# Substitutions in a minibinder against a DUF3168 protein

The surface covered by this binder comprised a helix, the loop leading into it, and neighboring strands and loops of a DUF3168 domain-containing protein from Bacillota. The binder was a helical miniprotein of 87 residues. All structures were computer models, and all binding effects were predicted from them rather than measured.

Target sequence: MIEVIIKNYLDSHLDVPSFLERPEKPPKQYILIEKTGSSKNDHINSATLAFQSYAESLFEAATLNEKLKNALEELIYEANVSKAKLNTDYNFTDPETKEYRYQAVYDFTF

Starting binder: NLIVDNYEFVLKQVKRFDKRAKKIYGKLSPEQKEELLDVVKDFASKFVVYEPYLKDKESPEFKKAAEELLKGMKKIARLLKKLEKAQ

Backbone model:
């Protein structure tokens, strides 16, 4: 499964843990990975994944999101993924909940 | 003029900016939030690039890293001051 391949890649390249499901006791900084769609056309697999970078402050979340994007830029050199393209990223923070986060949406071909 | 002379100074300033941003963020208009987030994102991208060089004063890239991060911190400071006064 593409999300497991990417989780293992991120865990080996970042010092912040990644998860496929929100943990019950999340660490202070983490990445949540969600597959939002997938398709297969002419034997080519495509998937869209959302990556949420959680931290305790605005700058920490922004920094984690940049580190995540840099790591995903290198993914095609180390995995059976032929394309990784940033669709969009944006801040997804609600200060009242104190969950500072960014979301980066990537399209993959594999 | 402050001179960035070590990595710990940058971390301390970023923590202070985070604290100031937290105090006003909920009061900002959508346009003001976007303005702050753009500057924060720009600084974060520079920080990720220059952080390794700033950790080592003997790095040949140390001076460049310090200069670029100082520019970013000044931009954040000016924006935060502007946004705080607008409240």
């Amino acid at each position: 499964m593409i999300e497991v391949i990417i989780k293992n890649y991120l865990d080996s390249h970042l010092d912040v843990p990644s998860f496929l499901e929100r943990p019950e006791k999340p660490p202070k900084q983490y990445i949540l990975i969600e597959k939002t769609g997938s398709s297969k056309n002419d034997h080519i697999n495509s998937a869209t994944l959302a990556f949420q970078s959680y931290a305790e402050s605005l700058f920490e979340a922004a920094t984690l999101n940049e580190k995540l994007k840099n790591a995903l830029e290198e993914l095609i050199y180390e995995a059976n993924v032929s394309k990784a393209k940033l669709n969009t990223d944006y801040n997804f923070t609600d200060p009242e909940t104190k969950e500072y986060r960014y979301q980066a949406v990537y399209d993959f071909t594999f | 003029n402050l001179i960035v002379d070590n990595y710990e100074f940058v971390l301390k300033q970023v923590k202070r900016f985070d604290k100031r941003a937290k105090k006003i963020y909920g009061k900002l208009s959508p346009e003001q939030k976007e303005e702050l987030l753009d500057v924060v994102k720009d600084f974060a991208s520079k920080f990720v690039v220059y952080e390794p060089y700033l950790k080592d004063k003997e790095s040949p890239e140390f001076k460049k890293a310090a200069e670029e991060l100082l520019k970013g911190m000044k931009k954040i400071a000016r924006l935060l001051k502007k946004l705080e006064k607008a409240q």

The starting binder served as the current lead until a variant displaced it, and each trial was built on and compared with the current lead.

## Trial 1: Y25T+S45N

Binder Tyr25, in helix 1, rested against target Pro95, while Ser45, in helix 2, touched target Glu66. Replacing both left predicted binding about the same, and the pair was not kept. Thr25 had no stable partner, whereas Asn45 hydrogen-bonded to Glu66, so a loss and a gain may have canceled.

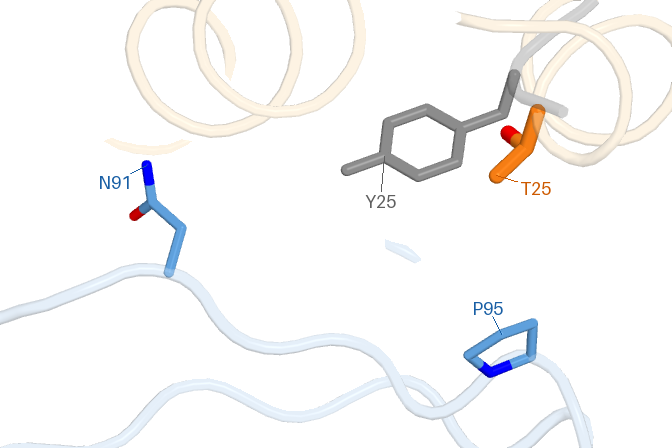
Y25T near target Asn91 and Pro95, with the old side chain gray, the new one orange and target residues blue. Dashes in these pictures mark polar contacts in a single prediction; the text follows the consensus of the predictions, so the two can differ.

## Trial 2: F9T+V14I

In binder helix 1, Phe9 made no lasting target contact and Val14 lay against target Phe59. The pair was predicted to improve binding and became the current lead. Thr9 stayed out of contact, and Ile14 still met Phe59. Its extra carbon may have fitted the ring more snugly, although neither substitution was tested alone.

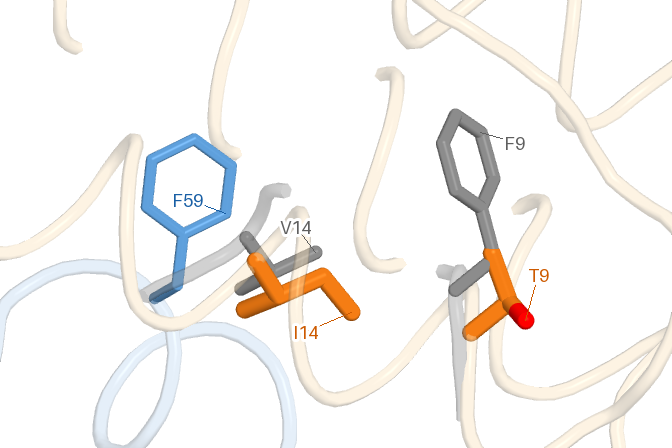
V14I and F9T, shown with target Phe59.

## Trial 3: A44G+E51L+I76A

In binder helix 2, Ala44 touched target Ala62 and Glu51 formed a salt bridge with target Lys67. Ile76 reached target Phe59 from helix 3. The result was a large predicted loss, and the variant was dropped. It could not be placed reliably on the target, so its contacts were unknown. Reduced packing, the missing charge or a helix loosened by glycine could each have contributed.

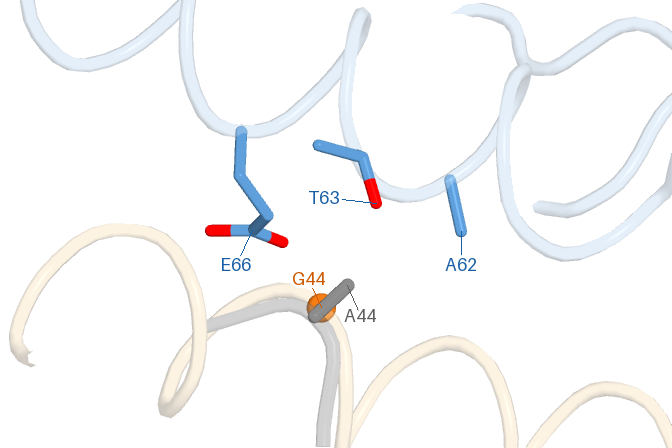
A44G beside target Ala62, Thr63 and Glu66.

## Trial 4: S45K

Lysine replaced binder Ser45, which sat against target Glu66. Computed binding went up, making this the current lead. Lys45 also packed against Glu66. A longer, positive side chain plausibly suited that acidic neighbor, although no salt bridge appeared.

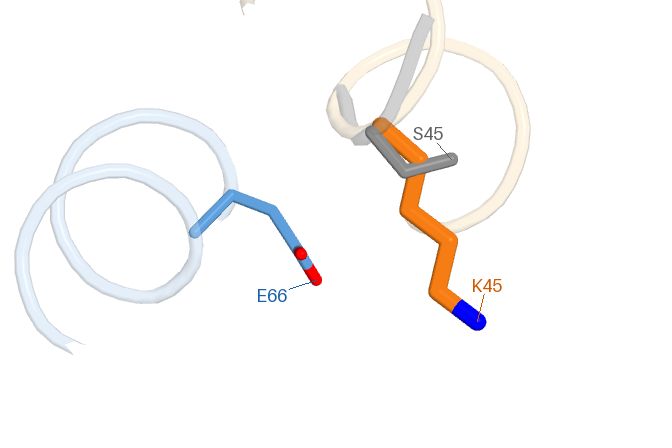
S45K next to target Glu66.

## Trial 5: D18L

Binder Asp18, in helix 1, touched target Ser57 and Phe59 and hydrogen-bonded to Ser57 and the backbone of target Leu58 and Phe59. Leucine here was computed to be strongly unfavorable and was discarded. Leu18 kept only the Phe59 packing, and binder Lys22 lost its hydrogen bond to the backbone of target Glu56. Aspartate had probably capped the exposed amides at the start of the target helix, which a hydrocarbon side chain cannot do.

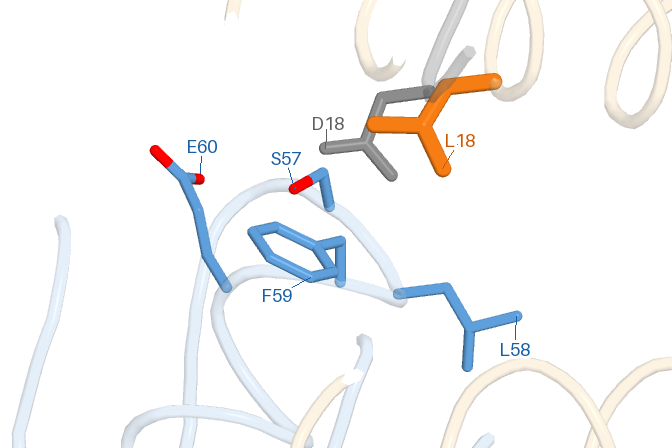
D18L with target Ser57, Leu58, Phe59 and Glu60.

## Trial 6: L37G+K46T+F47Y

Along binder helix 2, Leu37 touched target Leu58 and Asn91, Lys46 had no regular partner, and Phe47 met target Thr63. Together the substitutions gave a predicted gain, and all three entered the current lead.

Tyr47 retained the Thr63 contact, and Thr46 remained unengaged. The Gly37 backbone hydrogen-bonded to target Tyr102, while binder Tyr25 now bonded to target Asn91 and lay against target Thr93 and Tyr100. Removing the leucine may have let this region settle against the target's strands, though the credit could not be assigned to one substitution. The gain came despite binder Glu51 losing its salt bridge.

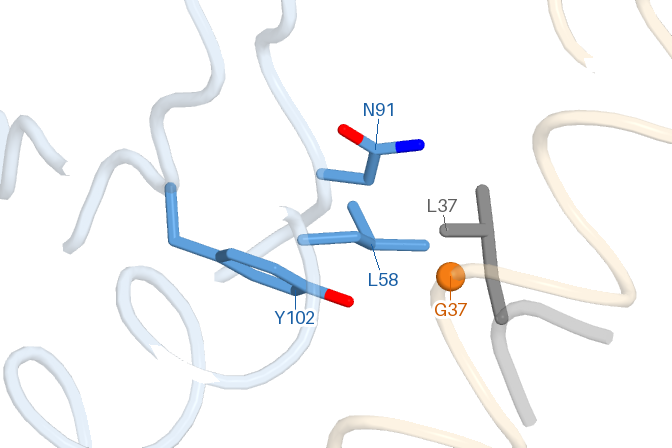
L37G among target Leu58, Asn91 and Tyr102.

## Trial 7: D18E+G37L+K45Y

Binder Asp18 bonded to target Ser57 and the Phe59 backbone, Gly37 bonded to target Tyr102, and Lys45 touched target Glu66. Changing all three sent computed binding sharply down, so the current lead stood.

Glu18 kept the Ser57 bond but missed the backbone, and Tyr45 still touched Glu66. Leu37 added packing, yet target Asn91 lost its hydrogen bonds to binder Tyr25 and the backbone of binder Lys33. The lost polar contacts may have outweighed the added bulk.

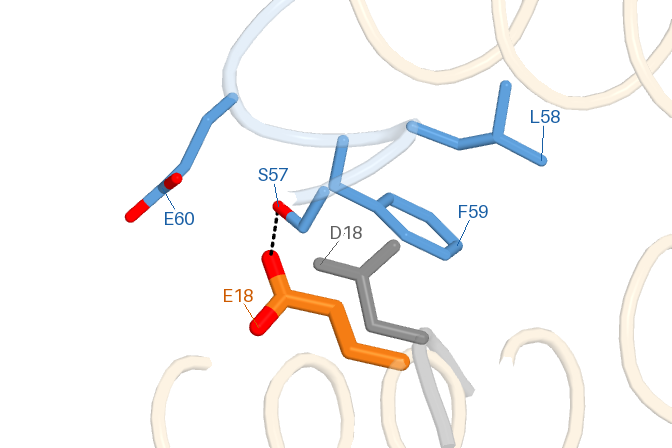
D18E alongside target Ser57, Leu58, Phe59 and Glu60.

## Trial 8: I76V

Binder Ile76, in contact with target Phe59, was shortened by one carbon. Predicted binding was essentially unchanged, and isoleucine stayed. Val76 no longer reached the target consistently, suggesting that this contact contributed little.

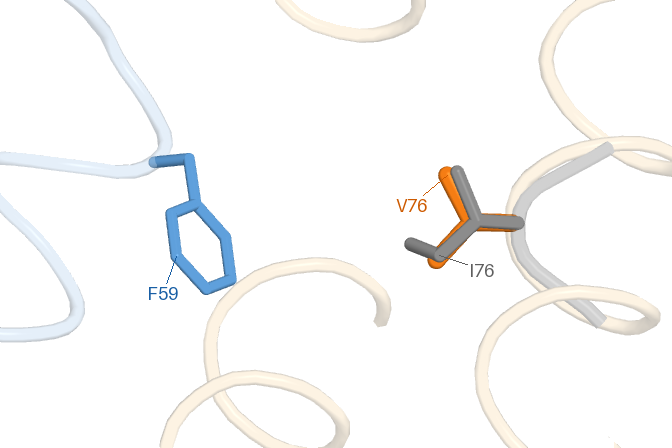
I76V and target Phe59.

## Trial 9: Y25F+G37L+A44G

Binder Tyr25 bonded to target Asn91 and touched target Thr93 and Tyr100, Gly37 bonded to target Tyr102, and Ala44 met target Ala62. The combination was predicted to impair binding severely and was set aside.

Phe25, lacking the hydroxyl, kept only Thr93, and Gly44 merely grazed target Glu66. Leu37 packed against target Leu58, Asn91 and Tyr102. Binder Lys33 lost its bond to Asn91, although binder Glu34 gained one. Any of the three substitutions could have been costly.

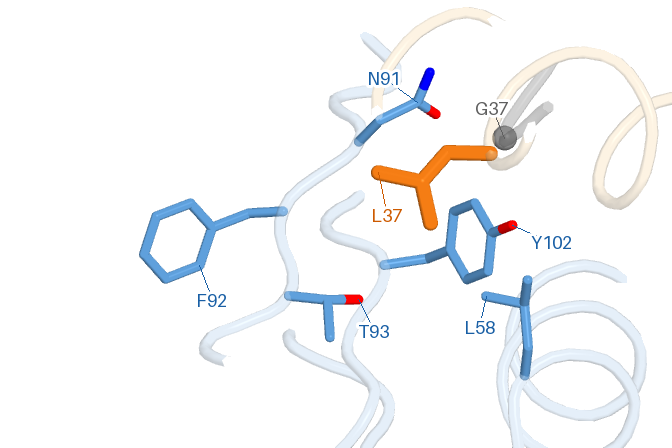
G37L with target Leu58, Asn91, Phe92, Thr93 and Tyr102.

## Trial 10: F43L+I76S

Binder Phe43, in helix 2, and Ile76 both bordered target Phe59. Computed binding held about level with the smaller residues, which were not adopted. Leu43 still touched the ring, while Ser76 had no persistent contact. Leucine apparently supplied enough nonpolar surface, and the position 76 contact again looked dispensable.

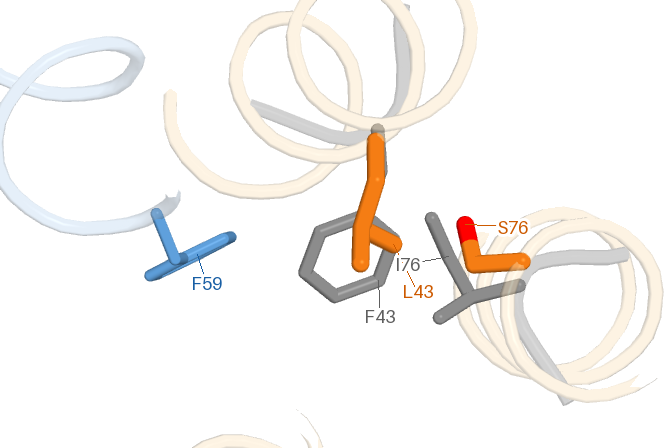
F43L and I76S around target Phe59.

## Trial 11: F17L+G37S+K41Q

Binder Phe17, in helix 1, touched target Phe59, and Gly37 bonded to target Tyr102. Binder Lys41, in helix 2, lay against Tyr102 and held target Asp89 through a salt bridge and a bond to its backbone. The set was computed to be unfavorable and was not retained.

Leu17 fell out of contact, and Gln41 hydrogen-bonded to Asp89 without the charge pairing. Ser37 kept the Tyr102 bond, but binder Tyr25 and Lys33 lost theirs to target Asn91. Each change offered a plausible cause.

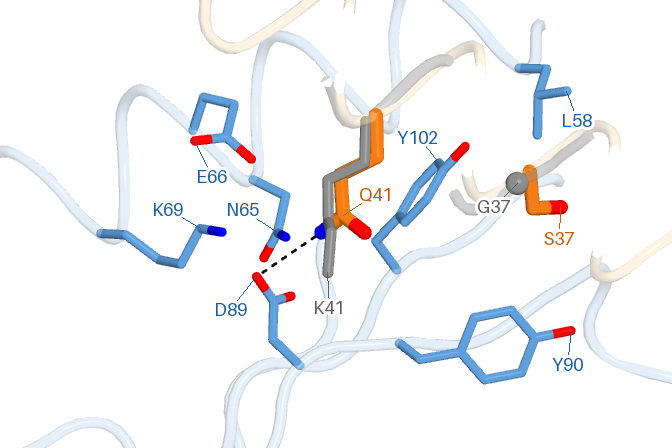
K41Q and G37S with target residues including Leu58, Asp89 and Tyr102.

## Trial 12: T9E+D18Q+A44K

Binder Thr9 had no fixed partner, Asp18 bonded to target Ser57 and the Phe59 backbone, and Ala44 faced target Ala62. A large predicted loss followed, leaving the current lead in place. The modeled binding arrangement was too uncertain to read contacts from. Lysine may have been too large for the alanine site, and glutamine may have capped the target helix poorly.

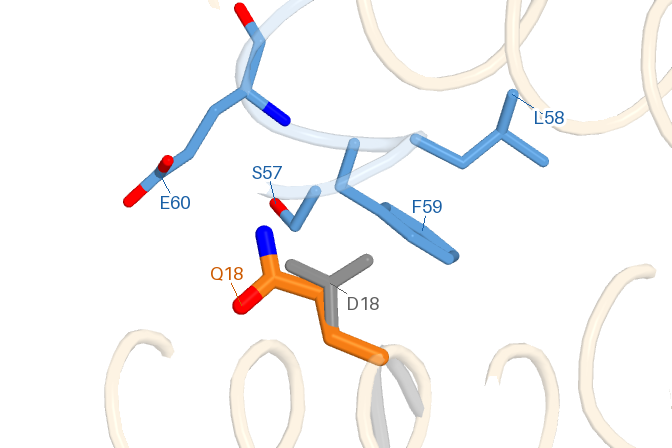
D18Q laid onto the earlier design's pose, with target Ser57, Leu58, Phe59 and Glu60.

## Trial 13: I14M

Methionine replaced binder Ile14, which leaned on target Phe59. The substitution was computed to be roughly neutral and was not carried forward. Met14 made the same contact, suggesting room for either a branched or a flexible nonpolar side chain.

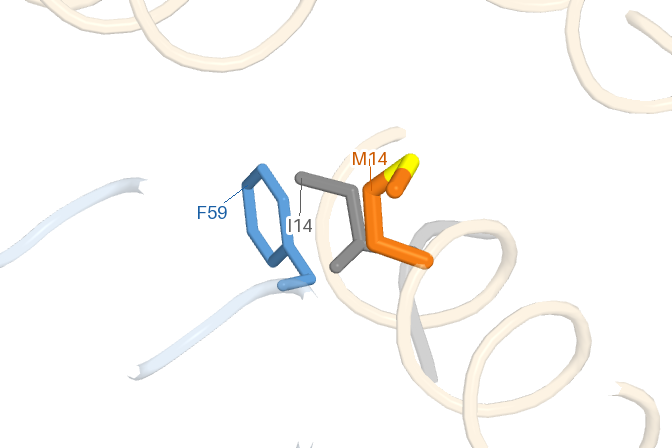
I14M beside target Phe59.

## Trial 14: G37S

Binder Gly37, whose backbone bonded to target Tyr102, became serine. Computed binding went down, so glycine remained. Ser37 preserved that bond, added packing and formed its own hydrogen bond to target Asn91, but binder Tyr25 and Lys33 lost theirs. Even a small side chain here seemed to disrupt a better arrangement among its neighbors.

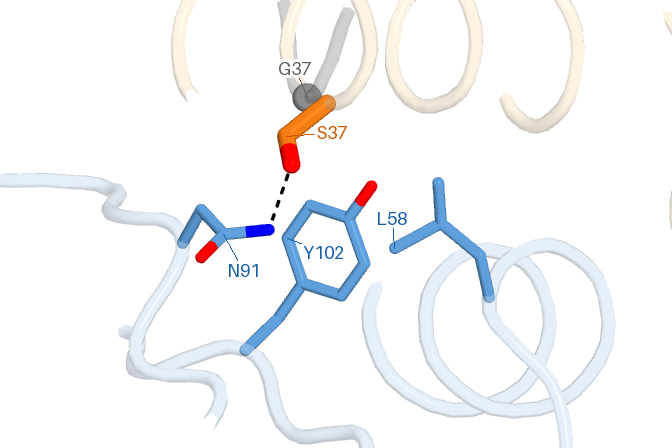
G37S near target Leu58, Asn91 and Tyr102.

## Trial 15: D18R

This substitution reversed the charge of binder Asp18, the hydrogen-bond partner of target Ser57 and the Phe59 backbone. Predicted binding hardly moved, and aspartate was kept. Arg18 gave up those bonds but still touched Ser57 and formed a salt bridge with target Glu60. That pairing probably provided compensation unavailable to leucine, glutamate or glutamine.

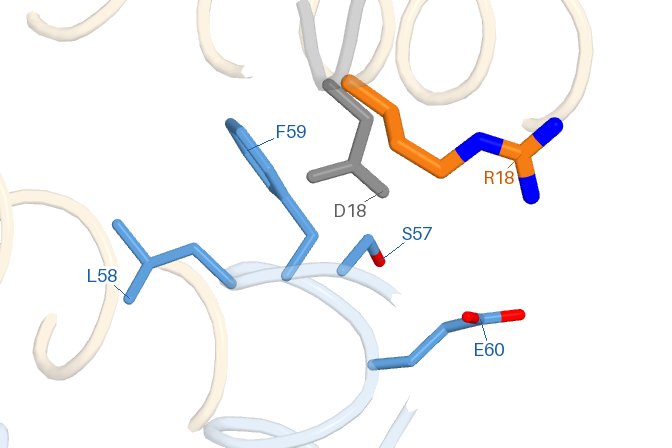
D18R shown with target Ser57, Leu58, Phe59 and Glu60.

## Trial 16: K41R

Binder Lys41, paired with target Asp89 and resting on target Tyr102, became arginine. There was no appreciable predicted gain or loss, and lysine stayed. Arg41 preserved the salt bridge, backbone bond and Tyr102 contact, so either long, positive side chain appeared to serve.

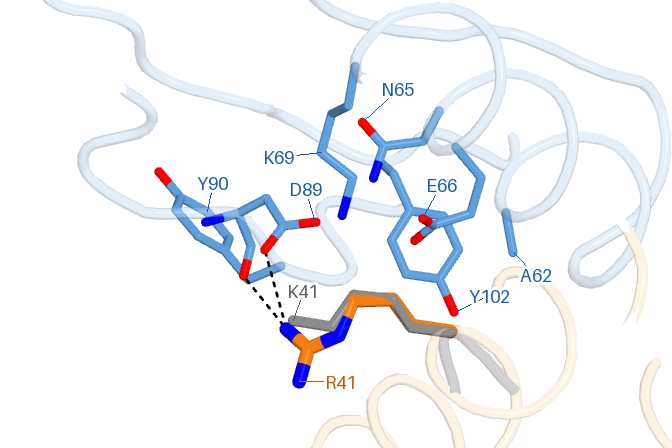
K41R with target residues including Lys69, Asp89 and Tyr102.

## The resulting design: F9T+V14I+L37G+S45K+K46T+F47Y

The best design overall emerged from trial 6 and included the substitutions from trials 2 and 4. It was predicted to bind far better than the starting binder, and its interface was modeled with confidence.

Final binder: NLIVDNYETVLKQIKRFDKRAKKIYGKLSPEQKEELGDVVKDFAKTYVVYEPYLKDKESPEFKKAAEELLKGMKKIARLLKKLEKAQ

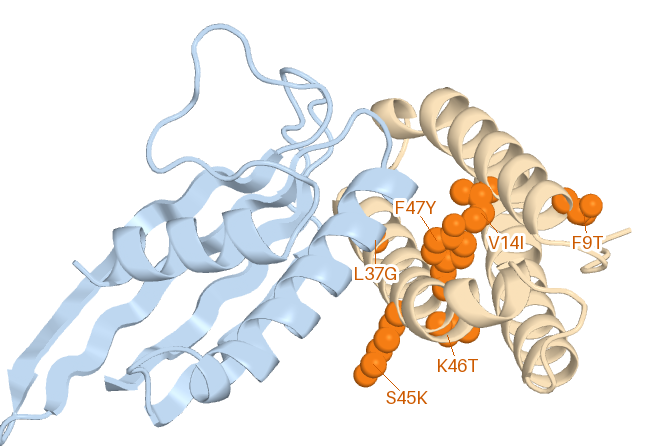
The whole final complex, with the target pale blue, the binder pale orange and side chains that differ from the start as orange spheres.

## What the predictions favored

The predictions favored nonpolar side chains around target Leu58 and Phe59, supplied by binder Ile14, Phe17, Leu36, Val40 and Phe43. Methionine at 14, leucine at 43 and smaller residues at 76 were tolerated. At the start of the target helix, binder position 18 did best with a well-matched polar residue: aspartate for the backbone, or arginine for target Glu60. Leucine there caused a large predicted loss.

Against the strands, the models preferred binder Gly37, with Tyr25 and the Lys33 backbone bonding to target Asn91, and lysine or arginine at 41 opposite target Asp89. Along the helix, they favored binder Lys45 beside target Glu66 and retained the small Ala44 against target Ala62. They argued against adding a side chain at binder position 37 and, less certainly because these were tested only in combinations, against glycine or lysine at 44.